Mutating a helical minibinder against a DUF1122 protein

The target was a DUF1122 domain-containing protein from Thermoproteaceae.

Target sequence: MFIDIEAFAPLKAVVKRGRFKEEYNVELFLEGERLCHVKIFTGRPPYYTPWAEVFNINPVFIGTEWEEKIYCALHRLMSPGDILYVEYVDDRETFIALQKGEAPEATRLGALLRKCGFKIVKNWYHPEGGLEGGMKLQAVKV

Starting binder, 66 residues: MSEAQKEFVRKARKVLAEYAAFLTKEEIKFALRMIEGAAIAGKGLKEALKEFEEQVREVAEDNKRR

This is the structural model for those sequences.
Amino acid sequence: MFIDIEAFAPLKAVVKRGRFKEEYNVELFLEGERLCHVKIFTGRPPYYTPWAEVFNINPVFIGTEWEEKIYCALHRLMSPGDILYVEYVDDRETFIALQKGEAPEATRLGALLRKCGFKIVKNWYHPEGGLEGGMKLQAVKV
Amino acid sequence: MSEAQKEFVRKARKVLAEYAAFLTKEEIKFALRMIEGAAIAGKGLKEALKEFEEQVREVAEDNKRR
């Protein structure tokens, strides 16, 4: 994975290095308003698979074209096999659907990620924030 | 998982445990994802383990100095 901030245009991306090699923290803004934080591990082929995690999504933007733009931009930056994690703690529709036992790929978020070209792999449900953290869907670029 | 992949995960988690006292929870979570990603890739596991240890040690040593 290679970080090209133009993939997120017209969203503004502010990029900072993380503590680990190939770790980056990206804050995304629409006209000065924060949308989300994306943590990116660009990987170290052939040994380490790249991944990205989207969290702290501003609820105002959930369900908007801007949410879709984020996921589809990440898909363009990724290679087949790269992993995407998306936090759904503030996505009430997706949360309720999963609590009812709906398949992750059939939820609002799952369907949106599939629209951007991802395959849903797993639902991480740990509301107390355990080792794998929070409430996230795991997807993979196919 | 293959036996080699299982052995890699065991060894990498042992390395992480040795340094855990000098790492934040966020750093530990990140390291665990590196282990998972390397195990899934399943290529060059000996080299992956060496690089994992080097990175974890570097972060832990940097934390000790600050």

The site on the target combined aromatic strand residues (Phe41, Trp51, Tyr85) with loops carrying Arg19 to Glu22, Arg44 to Thr49, and Leu131. The binder met it with helices 2 and 3. All structures and effects on binding here were computed, with a prediction model judging each interface, and none was measured.

Each design was made from the best so far, the incumbent, and compared with it. Mutations always refer to the binder, and target residues are labelled as such.

Design 1. Ala48Ser changed a helix 3 residue that rested on target Tyr48 and hydrogen-bonded to it through the backbone. Introducing it left predicted affinity about the same, so the starting design stayed. Serine kept both interactions, and its hydroxyl apparently added little.

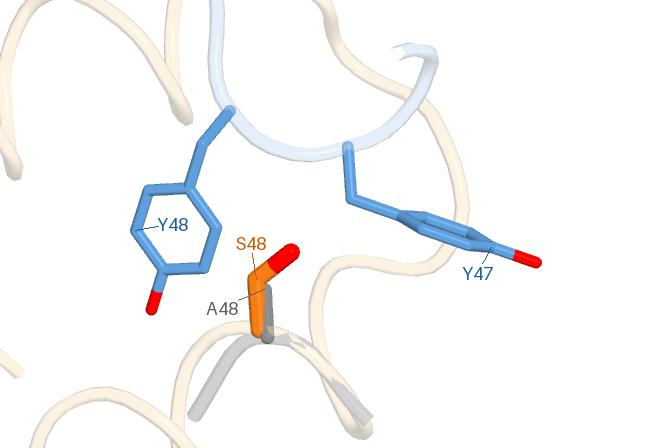
Ala48Ser beside target Tyr47 and Tyr48, with the old side chain gray, the new one orange and target residues blue. Dashes in these pictures mark polar contacts in a single prediction; a bond that most other predictions lack is treated as absent in the text.

Design 2. Met34Leu altered a helix 2 residue nestled among target Phe20, Phe41 and Tyr48. In this variant, the binder's modelled hold was essentially unchanged. Leucine lost target Phe20, and binder Gly37 lost a hydrogen bond, but the remaining hydrophobic packing seemed to suffice.

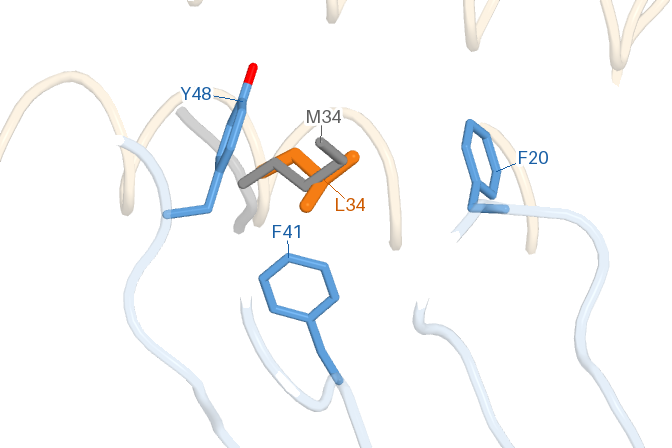
Met34Leu with target Phe20, Phe41 and Tyr48.

Design 3. Lys43Glu reversed the charge of a loop residue that grazed target Pro46 and Tyr47. Per the model, it probably did not alter affinity. Glutamate settled against target Pro46, and neither side chain formed a salt bridge, which may explain the indifference to charge.

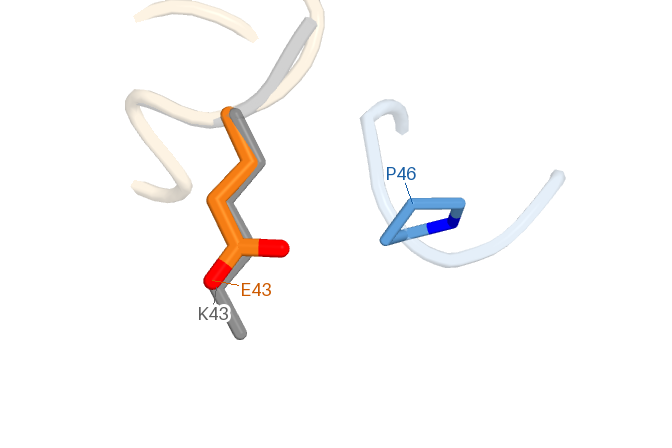
Lys43Glu with target Pro46.

Design 4. Glu51Asp shortened a helix 3 side chain that lay against target Arg44 and formed a salt bridge with it. The prediction was a probable improvement, and this became the incumbent. Aspartate kept the bridge and added packing and a hydrogen bond with target Tyr48, while binder Lys43 gained contact with target Pro46. The shorter acid likely sat better beside the tyrosine.

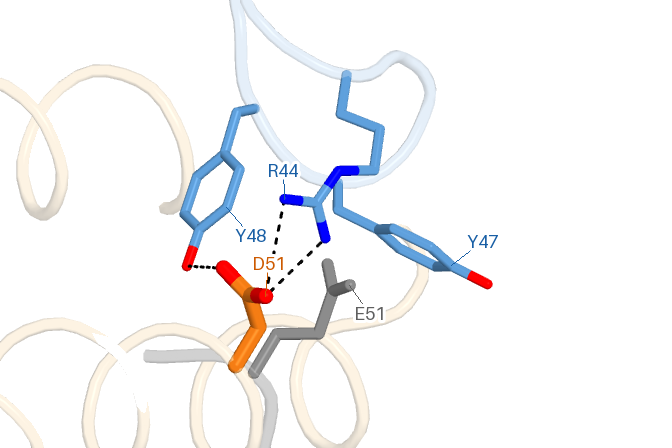
Glu51Asp with target Arg44, Tyr47 and Tyr48.

Design 5. Gly37Ser added a side chain in helix 2, where the backbone hydrogen-bonded to target Thr49. The computed call was that binding went up, and serine was carried forward. It touched target Phe41 and bonded more extensively to target Thr49, while binder Ala41 engaged target Tyr48 and Thr49. Replacing flexible glycine may have steadied the helix against this loop.

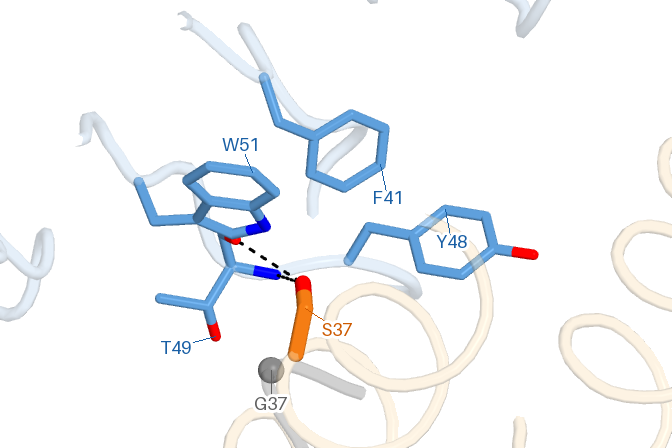
Gly37Ser with target Phe41, Tyr48, Thr49 and Trp51.

Design 6. Lys29His replaced a helix 2 lysine that leaned on target Leu131. Against the incumbent, predicted affinity was similar, and the mutation was not kept. Histidine hydrogen-bonded to target Glu53, Lys136 and the Leu131 backbone, perhaps only repaying the cost of taking those polar groups out of water.

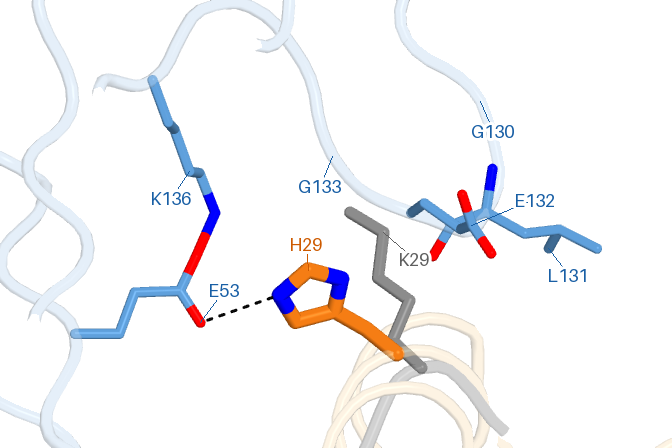
Lys29His with target Glu53, Leu131, Glu132 and Lys136.

Design 7. Lys29His, Lys43Glu, Lys50Ala and Lys64Met came together. The first two lysines touched target Leu131 and Pro46 respectively, while the others, in helix 3, had no lasting target contact. Introducing the set kept predicted affinity about level, and the incumbent stood. Binder His29 bonded as before, Glu43 met target Pro46, and the other two stayed off the target, consistent with the neutral single mutations.

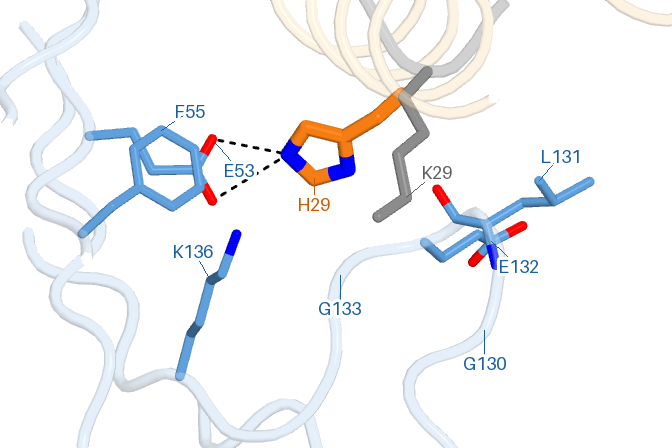
Lys29His with target Glu53, Phe55, Leu131 and Lys136.

Design 8. Ile28Ala, Ala38Leu and Ile40Trp in helix 2 joined Val56Ile in helix 3. The old residues touched target Leu131, Tyr48, Thr49 and, faintly, Phe20, respectively. In this variant, the modelled hold was far weaker. Binder Leu38 no longer rested on target Tyr48, binder Trp40 lay on target Pro46, and binder Ala41 lost its loop contacts. Extra bulk plausibly unseated the helix, though no single mutation could be blamed.

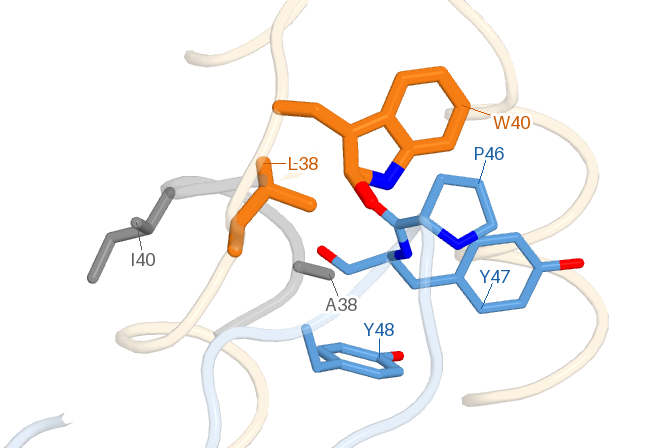
Ile40Trp and Ala38Leu with target Pro46, Tyr47 and Tyr48, the old binder laid onto the new pose.

Design 9. Phe52Tyr added a hydroxyl to a helix 3 residue whose backbone hydrogen-bonded to target Tyr48. Per the model, affinity probably stayed put, and the incumbent remained. The bond persisted, as one would expect of an interaction made by the main chain.

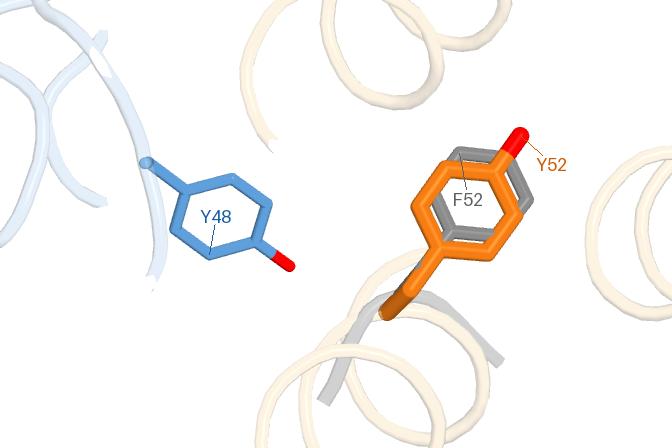
Phe52Tyr with target Tyr48.

Design 10. This combined Arg13Lys, Glu27Lys, Met34Asp and Asp51Gln. Binder Arg13, in helix 1, had no stable target contact. Binder Glu27 paired with target Arg19, binder Met34 sat among the aromatics, and binder Asp51 engaged target Arg44 and Tyr48. The prediction was a probable impairment, and a large one. The binder could not be placed reliably, leaving no new contacts to read. A lysine facing arginine and an acid in a hydrophobic patch were both reasonable suspects.

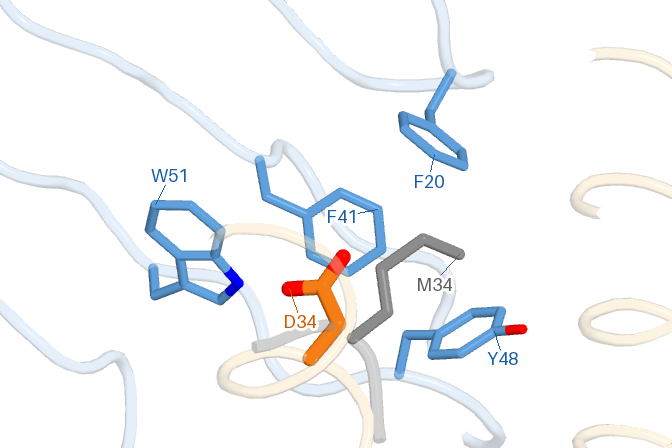
Met34Asp with target Phe20, Phe41, Tyr48 and Trp51, the variant laid onto the earlier design's pose.

Design 11. Lys29His, Met34Leu and Phe52Tyr returned alongside Gln55Arg. The first three positions touched target Leu131, the aromatic patch and target Tyr48, respectively, while binder Gln55, in helix 3, lay against target Lys21 and bonded to its backbone. The computed call was that binding went up, and all four entered the incumbent. Binder Arg55 kept that bond, formed a salt bridge with target Glu22 and reached target Tyr48, despite nearing target Arg44. Binder His29 bonded to target Glu53, Glu87 and Glu132, and binder Leu34 touched target Trp51. Since the other three had been neutral singly, arginine was a tempting explanation, but it was never tested alone and the mutations may have cooperated.

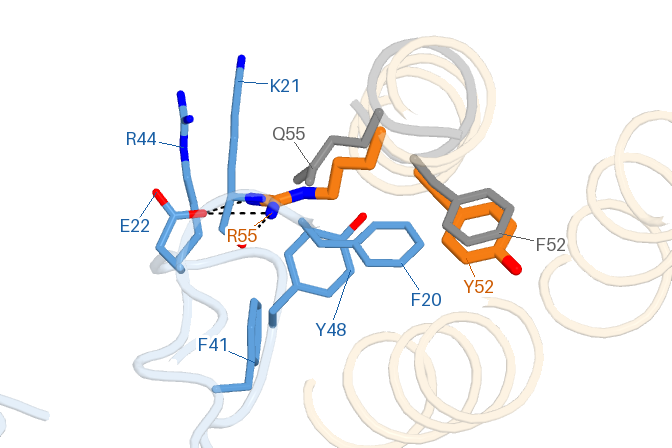
Gln55Arg and Phe52Tyr with target Lys21, Glu22, Arg44 and Tyr48.

Design 12. The mutations were Glu27Leu, Leu34Phe, Arg55Glu and Glu58Lys. Binder Glu27 and Arg55 had paired with target Arg19 and Glu22, binder Leu34 lay in the aromatic patch, and binder Glu58 brushed target Lys21. Against the incumbent, predicted affinity was far lower. Both salt bridges vanished, and a new one from binder Glu55 to target Arg44 apparently failed to compensate. The larger ring at binder position 34 could also have contributed.

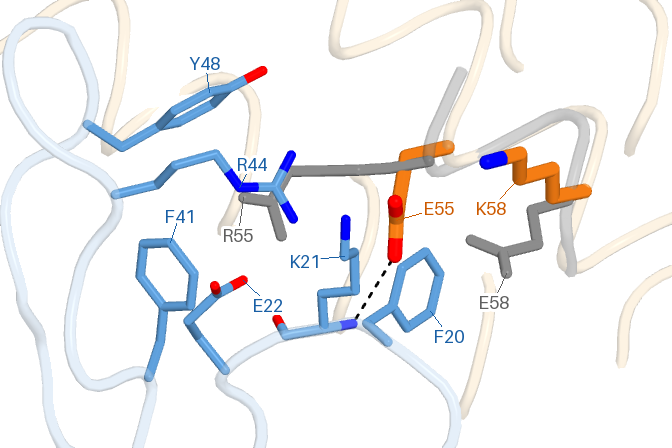
Arg55Glu and Glu58Lys with target Phe20, Lys21, Glu22 and Arg44.

Design 13. Phe30Glu came with Leu34Phe, Asp51Asn and Arg66Ile. Binder Phe30, in helix 2, nestled among target Phe20, Glu23, Lys39, Phe41 and Trp51. Binder Leu34 and Asp51 both touched target Tyr48, and the binder's terminal Arg66 lay near target Arg19. Introducing these sharply lowered predicted affinity. Binder Glu30 paired with target Lys39 but lost target Phe41 and Trp51 and faced the like charge of target Glu23. Binder Asn51 kept its predecessor's contacts, so lost aromatic packing seemed the likelier cause, though it was not isolated.

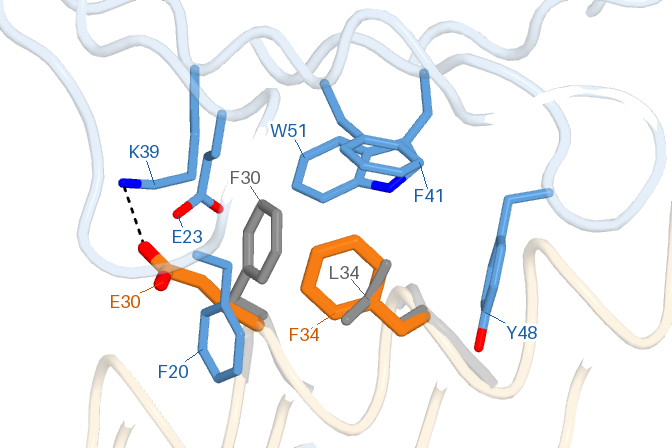
Phe30Glu and Leu34Phe with target Phe20, Glu23, Lys39, Phe41, Tyr48 and Trp51.

Design 14. Ser37Ala removed the hydroxyl from a residue that hydrogen-bonded to target Thr49 and now touched target Trp51. In this variant, the modelled hold was about the same, and serine stayed. Alanine kept only the bond between backbones, suggesting that the earlier gain owed more to replacing glycine with a small side chain than to the hydroxyl.

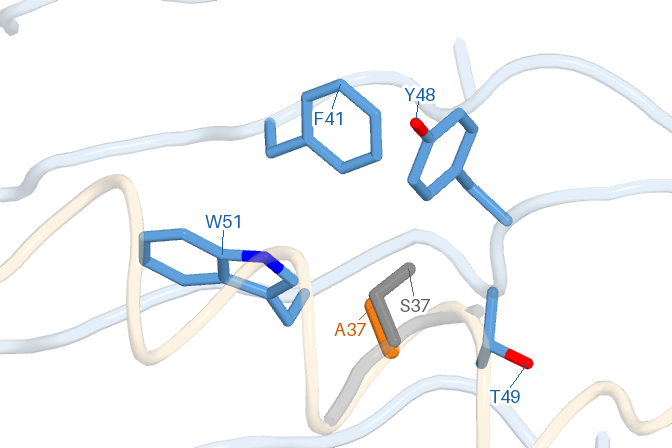
Ser37Ala with target Phe41, Tyr48, Thr49 and Trp51.

Design 15. Ala41Pro changed a residue late in helix 2 that rested on target Tyr48 and bonded through its backbone to target Thr49. Per the model, it probably lowered affinity. Proline lost both contacts and merely skimmed target Pro46, while binder Ser37, Ile40 and Asp51 also lost interactions. With its rigid ring and no amide hydrogen, proline likely distorted the helix end.

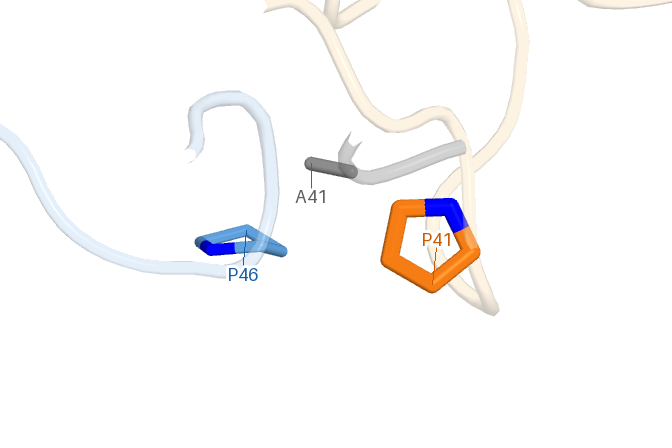
Ala41Pro with target Pro46, the old binder laid onto the new pose.

Design 16. This combined Phe30Lys, Ala38Val, Asp51Leu and Asp62Gln. Binder Phe30 had filled the aromatic patch, binder Ala38 and Asp51 met target Tyr48, and binder Asp62 paired with target Arg19. A severe impairment was the probable result, according to the model. No trustworthy bound arrangement emerged, so contacts could not explain the drop, although disturbing several anchors at once was a plausible cause.

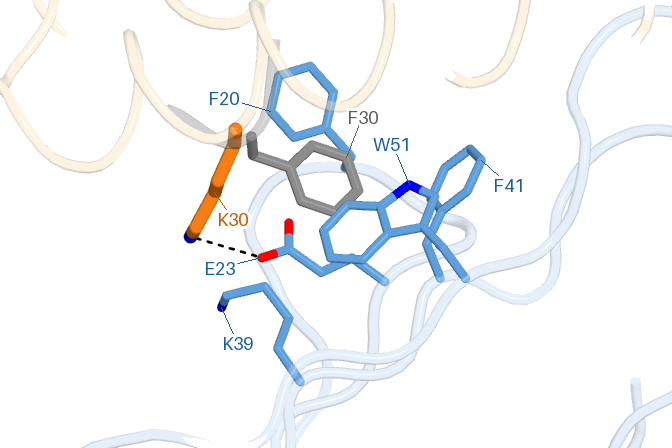
Phe30Lys with target Phe20, Glu23, Lys39, Phe41 and Trp51.

The best overall was design 11, carrying Lys29His, Met34Leu, Gly37Ser, Glu51Asp, Phe52Tyr and Gln55Arg. It was predicted to bind far better than the start, with a confidently modelled interface.

Final sequence: MSEAQKEFVRKARKVLAEYAAFLTKEEIHFALRLIESAAIAGKGLKEALKDYEERVREVAEDNKRR

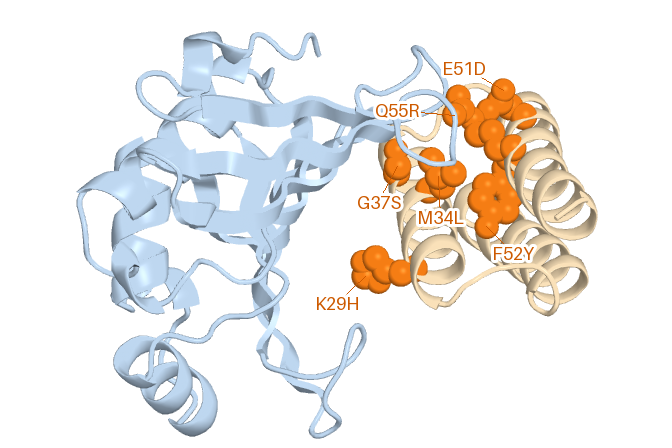
The final complex, with the target pale blue, the binder pale orange and side chains that differ from the start as orange spheres.

For this target, the predictions favored a hydrophobic center: phenylalanine at binder position 30 and leucine or methionine at 34, against the aromatics around target Phe41. Along the target's Tyr48 and Thr49, they favored small binder residues, with serine or alanine at 37 and alanine at 38 and 41, plus aspartate over glutamate at 51.

Around that center, the favored design matched charges. Binder Glu27 and Asp62 faced target Arg19, binder Arg55 faced target Glu22, and binder Arg33, never varied, faced target Glu53 and Glu87. Binder positions 29, 43, 48 and 52 tolerated the substitutions tried. The predictions argued against proline at binder position 41 and, on evidence from combined mutations only, against charge at 30 or 34, extra bulk at 38 and 40, and loss of the outer salt bridges.